The target is the histidine utilization repressor: MAADTGAAGLASDMQKMTGPETGAALDKLSGSRREPLYKHMKEQIKKRIESGEWPENHRIPSENELVEALGVSRMTANRALRELAGEGVILRIQGRGSFVMPRKRSTSFLDVRNIADEIHERGSRHRASVILLQQEICGPELAEMLESQPGRTAFHSVIVHHEDEAPIQLEDRFVNAAMAPEYLEQDFNLLTPNAYLTRVAPISRTEQSIEAVLPQPWECRHLAISRSEPCLLIRRRTWSDGALVSSVRLLYPGLRYRLQSTF

The starting binder is a nanobody, numbered sequentially along its chain: DVQLQESGGGLVQAGGSLRLSCAASGSIFRNLFLGWWRQAPGKEREFVARIDRDGYADLADSVKGRFTISIDSAENTLALQMNRLKPEDTAVYYCFALSTPLYWGQGTQVTVSS

The two are predicted to dock like this:
């Protein structure tokens, strides 16, 4: 579209629209009992979202597009977008733009359930992608994590779980081989590691924590998220009759998952 | 893609009136804002007017009171009514539709003779 050429010229020369307090002055010059312009822009964006005209993950006009089209100051456009993000209406992703906030999927933190059951209970389709399934020899840190000894065998699996084809959980699990010697022989496309381990080594104790974290680059690739997307991390260790069975990191994109309870 | 086409430009004597139209290939109500900018020869582009879906309009001080911006939903067009035109209003007028992304028309020439 030829408008890009005109827009580029306009964007490169914004000085005629940048007089003192341009955003504030423009609001006053609009001359009505209407809200400040940044609030009006917010309201118009909210209306599109609330009506469903702009669905989850829909791209919001950029700061530059707002400035270029509306002749508002950069401060005015930035304020509108920052406030919408702070209110949880949109998500700003550095280097990618702003988007309508997606609806979070919900589960109870207190239940030790496998992800496939959670997904099916929501009426959604589960699919697993097995990224890694292998034997490893414990170094000192892994041995400590598994309450084992250096030189002993552990199993390592990395699985991405999908809900309706969207990645929702990255499972990074280490298993004490002595507690589940046939772990590598399982088809984790058919059942989850949690389901299998619970059958062969019934849970006697569970230790869980939840943290807000930023994802590592490899986690971003598998979950299809940016480095800046906050995630929920559940760390879980499980024991069977006093022996540690597994230690797992369950990583959830924070925009797609929430922990929720009703009392 | 939204395609925008301006019409209604031309030559008019000072004090006269013109009505510009901007036709859109998609629904005009799907845009966050619609509006007009203009560029006179040798000058930088300048804001003229904008309007939102609720009919709230903002105009530049230089045209306030003389220009009116409106949406004709039945014809799916954006209009700019320009009254009491001055030679200073001579420019190429561009409509825009702010959606994702921002769309611009190709422009229409308005010339106001003294």
């Amino acid at each position: 579209m030829a408008a890009d050429t005109g827009a580029a010229g306009l964007a490169s020369d914004m000085q005629k629209m940048t007089g003192p307090e341009t955003g504030a002055a423009l609001d006053k010059l609009s001359g009505s009992r209407r809200e400040p312009l940044y609030k009006h822009m917010k309201e118009q964006i909210k209306k599109r979202i609330e009506s469903g005209e702009w669905p989850e993950n829909h791209r919001i006009p950029s700061e530059n597009e707002l400035v270029e089209a509306l002749g508002v100051s950069r401060m005015t456009a930035n304020r509108a977008l920052r406030e919408l993000a702070g209110e949880g209406v949109i998500l700003r992703i550095q280097g990618r733009g702003s988007f309508v906030m997606p609806r979070k999927r919900s589960t109870s933190f207190l239940d030790v359930r496998n992800i496939a059951d959670e997904i099916h209970e929501r009426g959604s389709r589960h699919r697993a992608s097995v990224i890694l399934l292998q034997q490893e020899i414990c170094g000192p840190e892994l041995a400590e994590m598994l309450e084992s000894q250096p030189g002993r065998t552990a199993f390592h699996s990395v699985i991405v779980h999908h809900e309706d084809e969207a990645p929702i959980q990255l499972e990074d699990r280490f298993v004490n081989a002595a507690m589940a010697p046939e772990y590598l022989e399982q088809d984790f496309n058919l059942l989850t590691p949690n389901a299998y381990l619970t059958r062969v080594a019934p849970i006697s104790r569970t230790e869980q924590s939840i943290e807000a974290v930023l994802p590592q680059p490899w986690e971003c690739r598998h979950l299809a998220i940016s480095r800046s997307e906050p995630c929920l991390l559940i760390r879980r260790r499980t024991w069977s009759d006093g022996a540690l069975v597994s230690s797992v990191r369950l990583l959830y994109p924070g925009l797609r998952y929430r922990l929720q309870s009703t009392f | 893609d939204v395609q925008l086409q301006e019409s209604g430009g031309g030559l008019v004597q000072a004090g006269g009136s013109l009505r510009l139209s901007c036709a859109a290939s998609g629904s005009i109500f799907r845009n966050l804002f619609l509006g007009w900018w203009r560029q006179a020869p040798g000058k930088e582009r300048e804001f003229v007017a904008r309007i939102d879906r609720d009919g709230y309009a903002d105009l530049a001080d230089s045209v306030k009171g003389r220009f009116t911006i409106s949406i004709d939903s039945a014809e799916n067009t954006l209009a700019l009514q320009m009254n009491r035109l001055k030679p200073e209003d001579t420019a190429v007028y561009y409509c825009f539709a702010l959606s994702t992304p921002l769309y611009w028309g190709q422009g229409t020439q308005v010339t106001v003779s003294s």

All structures and outcomes here are computational predictions, untested by experiment.

## Trial 1: F33V + L102R

In the binder, CDR1's F33 rests against target H40, M41 and L70, while CDR3's L102 lies along target E65, E68 and A69, its backbone hydrogen-bonded to E65. The variant is predicted to bind far worse, so the starting design remains the parent sequence. No reliable complex emerges. Valine may underfill the ring's space, or arginine may fit poorly despite the nearby glutamates.

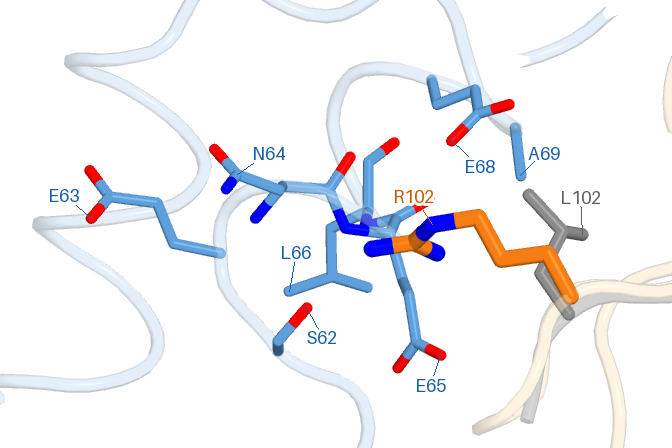
L102R overlaid on the parent pose near target E65, E68 and A69, with the old side chain gray, the new orange and target residues blue. Dashes in these pictures mark polar contacts in a single prediction; only those that persist from model to model count as bonds in the text.

## Trial 2: A57W + T100S

A57 in CDR2 has no consistent partner; T100 in CDR3 touches target R59 and hydrogen-bonds to its backbone. The pair is predicted to be advantageous and enters the parent sequence. In a shifted pose, S100 keeps those interactions, adds a hydrogen bond to R59's side chain and reaches target P61. W57 makes no steady contact, suggesting that serine's closer fit helps, though neither edit is isolated.

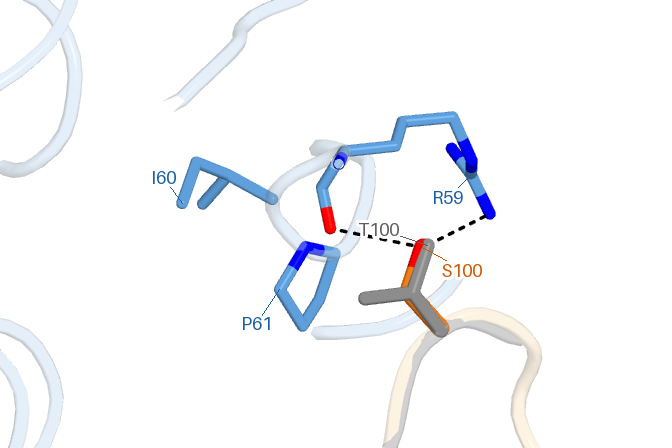
T100S beside target R59 and P61, with the earlier binder overlaid on the new pose.

## Trial 3: F29D + D52S

CDR1's F29 only grazes target R48 and E53, whereas CDR2's D52 hydrogen-bonds to target H40 and Q44. This variant is predicted to bind better and becomes the parent sequence. D29 stays peripheral and S52 keeps only the H40 bond, but the binder shifts, bringing its F33 and Y56 against target L37. That added hydrophobic contact may explain the gain.

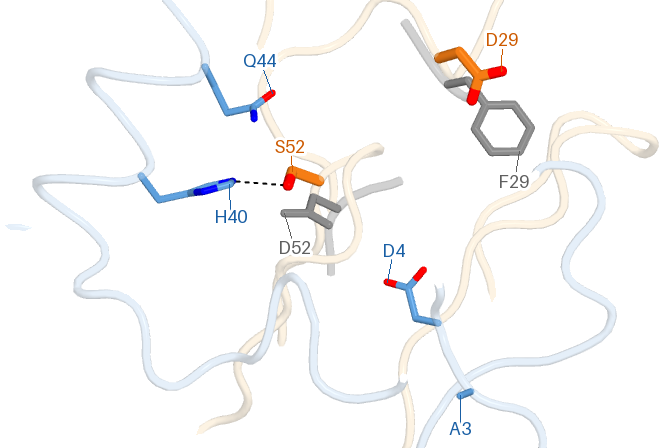
D52S and F29D, shown with target H40 and Q44.

## Trial 4: F33L + S100T

F33 now sits among target L37, H40, M41 and L70, and S100 engages target R59 and P61. These edits are predicted to be severely damaging and are dropped. L33 loses L37 and H40, while T100 loses P61 and the bond to R59's side chain. Leucine is hydrophobic too, but probably cannot span the surface that a flat ring covers.

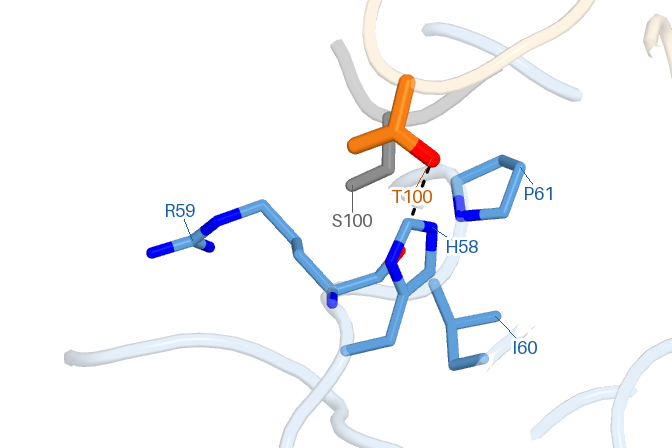
S100T beside target R59 and P61.

## Trial 5: L98P + S100W

L98 in CDR3 contacts target P61, E65, A69 and L70, near where S100 meets target R59. Predicted binding is much worse, and the parent sequence stands. There is no trustworthy pose to inspect, but proline could distort the loop, and tryptophan could crowd the space serine occupies.

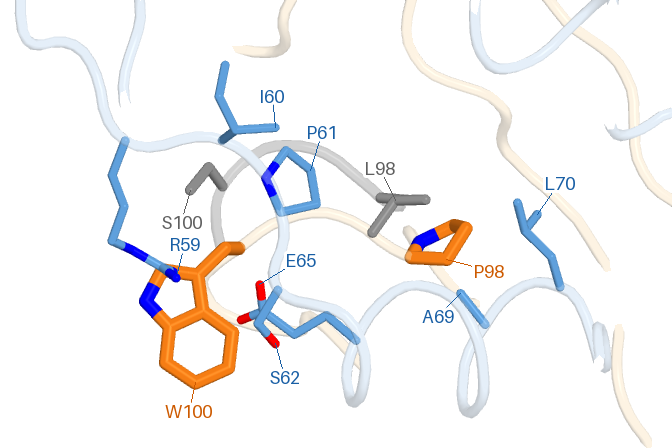
L98P and S100W overlaid on the parent pose near target R59, P61 and L70.

## Trial 6: F33I + W57N

F33 covers the patch around target M41 and L70, while W57 merely brushes target G31. The combination is predicted to be highly damaging and is discarded, with no dependable pose. Valine, leucine and isoleucine at position 33 all accompany large losses, which suggests a need for the aromatic ring, although each comes with another edit.

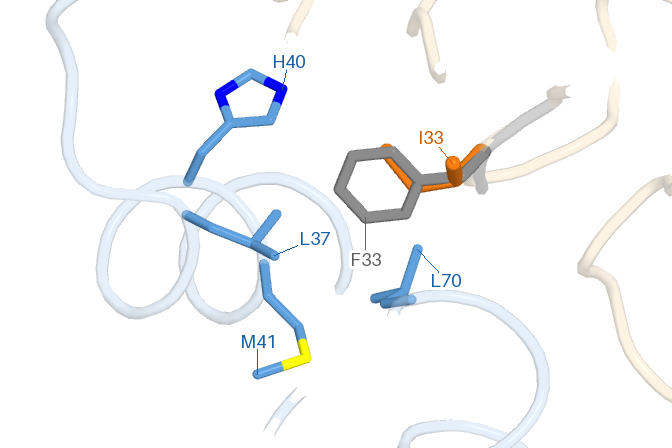
F33I overlaid on the parent pose among target L37, H40, M41 and L70.

## Trial 7: R50E + L102I

CDR2's R50 touches target L37 and hydrogen-bonds to the backbone of target L70; L102 lies along the target helix carrying E65. The variant is predicted to bind far worse and is set aside. Its placement is uncertain, but glutamate cannot replace arginine as a donor to a backbone carbonyl, which is one plausible cause.

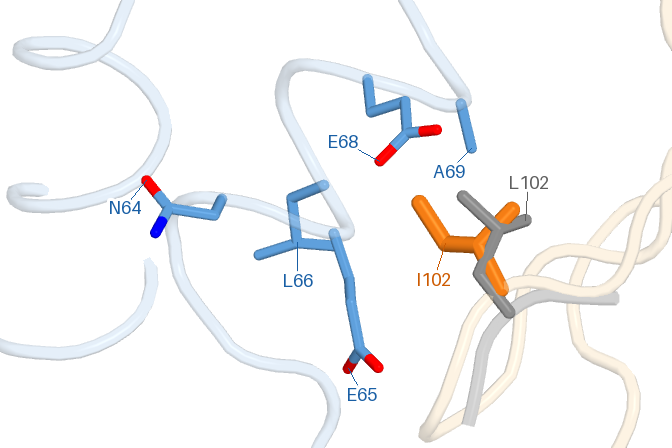
L102I overlaid on the parent pose beside target E65, E68 and A69.

## Trial 8: R53K + Y56A

In CDR2, R53 forms a salt bridge with target E53 but sits near the like-charged target R48. Y56 leans on target L37 and H40. Predicted binding is worse, so neither edit is kept. K53 preserves both the attraction and the repulsion, while A56 touches target R33 instead of L37 and H40. Losing the ring probably outweighs new backbone hydrogen bonds from binder D29 and R30 to target R48.

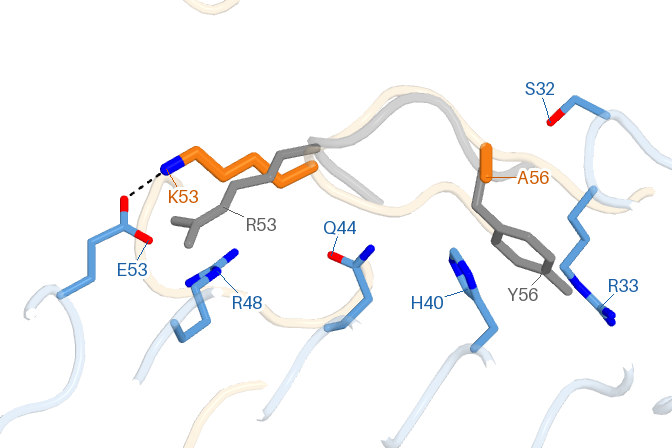
R53K and Y56A near target R33, H40, R48 and E53, with the earlier binder overlaid on the new pose.

## Trial 9: R50Y + L102I

R50 bonds to target L70's backbone, and L102's backbone bonds to target E65. Replacing them is predicted to be very damaging, leaving the parent sequence unchanged. Y50 contacts target L37, H40 and L70, and I102 retains target E68 and A69, but both hydrogen bonds vanish, as does binder S52's bond to H40. Added aromatic contact apparently cannot compensate.

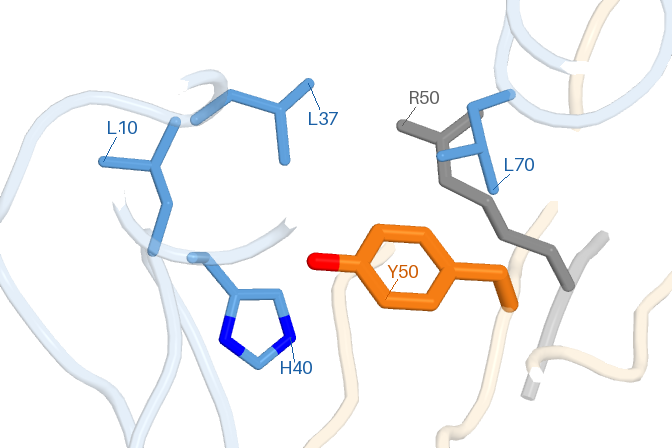
R50Y among target L37, H40 and L70.

## Trial 10: R53P + P101S

R53 still faces both target E53 and R48, and CDR3's P101 only skims target R59 and E65. The result is predicted to bind better, and both edits are carried forward. P53 has no steady contact, while S101 hydrogen-bonds to R59. As the pose adjusts, binder S100 now bonds to R59 through its own backbone. The new serine bond, relief of repulsion from R48, or both may outweigh the lost salt bridge.

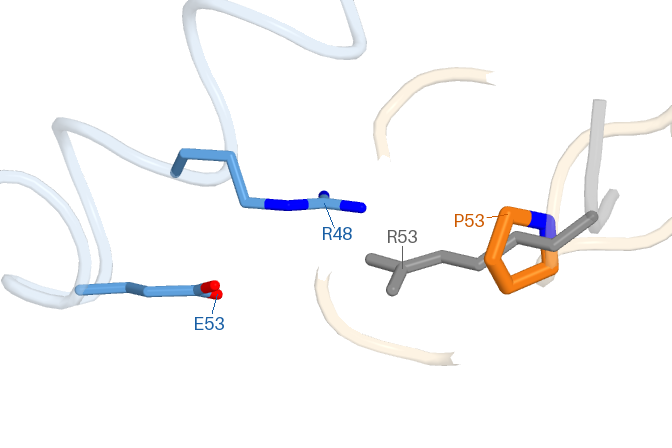
R53P near target R48 and E53.

## Trial 11: S52R + F96W

S52 hydrogen-bonds to target H40, and CDR3's F96 rests on target A69. With both enlarged, the nanobody is predicted to bind much worse, and the edits are dropped. No convincing complex is available to explain this. Either side chain may be too bulky for its site.

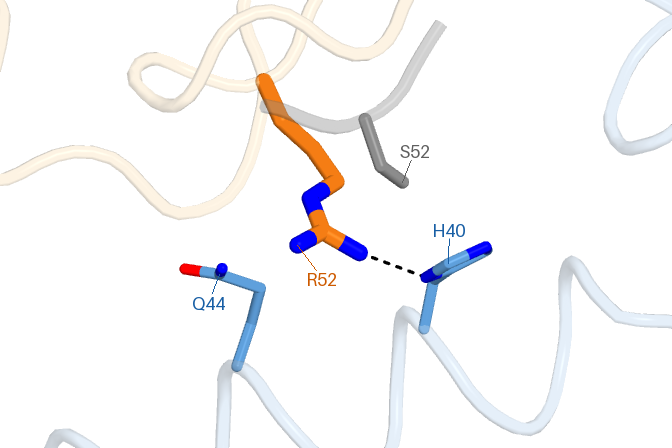
S52R beside target H40 and Q44.

## Trial 12: W57T + S100T

In the current parent sequence, W57 lies against target S30 and G31 and makes a backbone-to-backbone hydrogen bond with target S32. S100 touches target W54 and bonds to target R59. The pair is predicted to be strongly damaging and is rejected. T57 loses hold of the target loop, whereas T100 keeps its contacts and adds target H58. This points toward the missing tryptophan, though threonine's branching at 100 may also cost something.

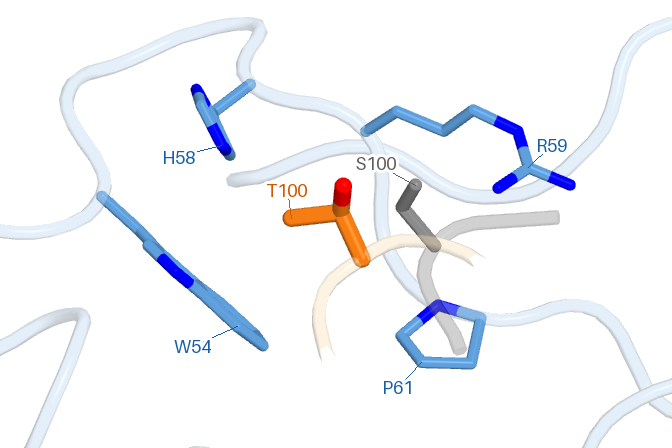
S100T among target W54, H58, R59 and P61.

## Trial 13: D54H + Y56S

CDR2's D54 hydrogen-bonds to target H40 and Q44 and forms a salt bridge with target K47; Y56 covers target L37 and H40. Predicted binding falls sharply, so the parent sequence stays. H54 makes only glancing contact, and S56 hydrogen-bonds to H40 while binder S52 stops doing so. Losing both charge pairing and aromatic cover likely outweighs a new salt bridge between binder R30 and target E53.

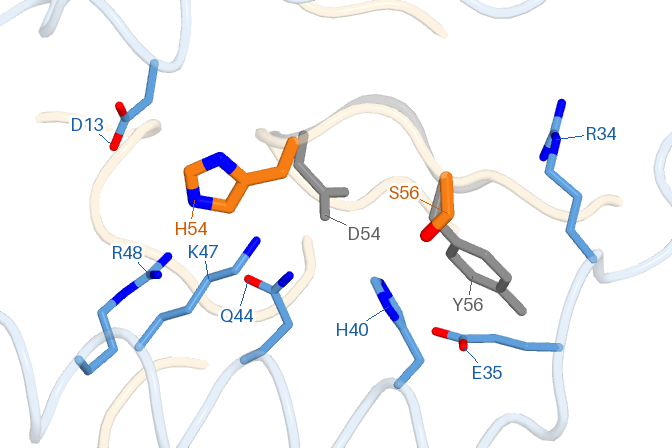
D54H and Y56S near target H40, Q44 and K47.

## Trial 14: S52E + S100T

S52 bonds to target H40, and S100 meets target W54 and R59. This variant is predicted to bind far worse and is not retained. Yet E52 bonds to both target H40 and Q44, and T100 adds target H58, so the local contacts do not explain the loss. The cost may lie in the shifted pose, which separates binder Y56 from target L37 and binder L98 from target L70.

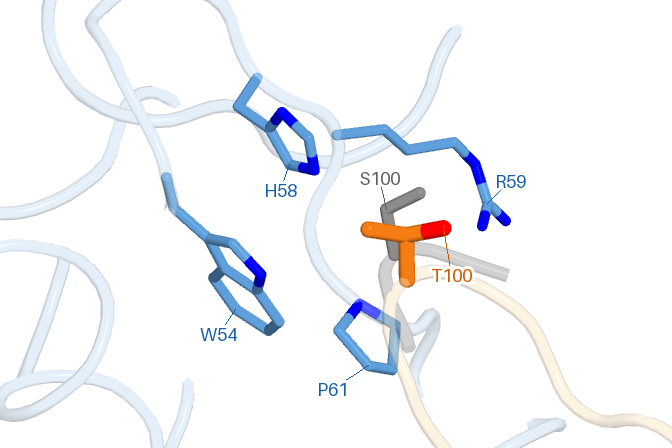
S100T beside target W54, H58 and R59.

## Trial 15: D29L + W57S

D29 scarcely reaches target R48, while W57 holds the target's S30 to S32 loop. The edits are predicted to be severely damaging and are discarded. No reliable pose results, but the loss fits a role for tryptophan, since every variant replacing it fares much worse.

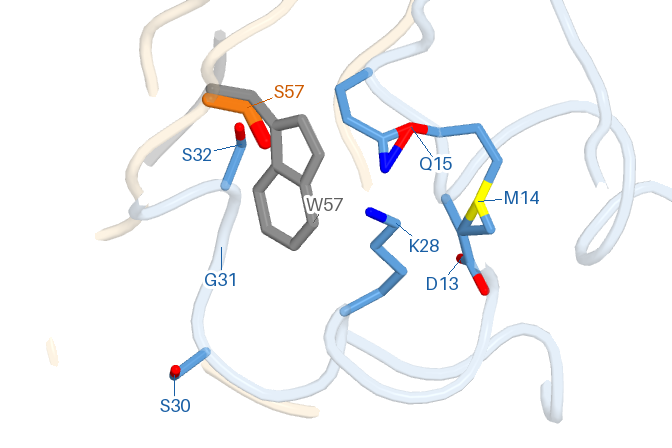
W57S overlaid on the parent pose near target S30, G31 and S32.

## The final design and what the target favors

The best design, from trial 10, carries F29D + D52S + R53P + A57W + T100S + P101S and is predicted to bind far better than the start.

Its sequence is: DVQLQESGGGLVQAGGSLRLSCAASGSIDRNLFLGWWRQAPGKEREFVARISPDGYWDLADSVKGRFTISIDSAENTLALQMNRLKPEDTAVYYCFALSSSLYWGQGTQVTVSS

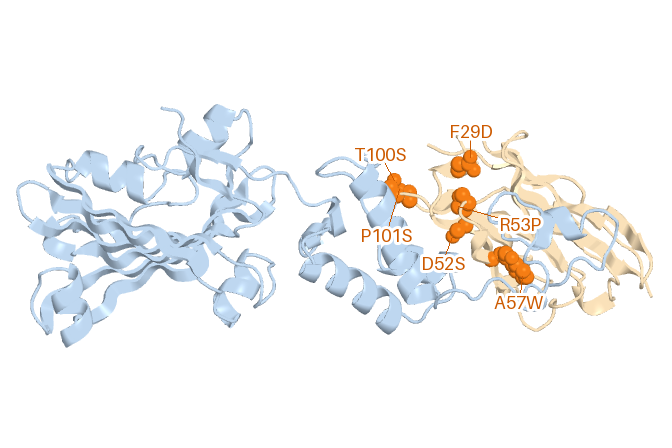
The final complex, with the target pale blue, the binder pale orange and side chains that differ from the start as orange spheres.

Because edits come in pairs, preferences at single positions are inferences. The predictions favor a hydrophobic center: aromatic rings at binder 33 and 56 against target L37 and H40, and leucines at 98 and 102 along the target helix spanning E65 to L70. Binder L32, W37 and W104 also line the interface but are never varied.

Around this center, they favor arginine at binder 50 for target L70's backbone, aspartate at 54 for target H40, Q44 and K47, and tryptophan at 57 for the target's S30 loop. Small serines suit 52, facing target H40, and 100 and 101, facing target R59. Position 53 can do without a positive charge near target R48.

The predictions disfavor aliphatic replacements at 33, smaller residues at 56 or 57, larger ones at 52 or 100, and edits that gain local contacts by pulling the binder away from target L37 and L70.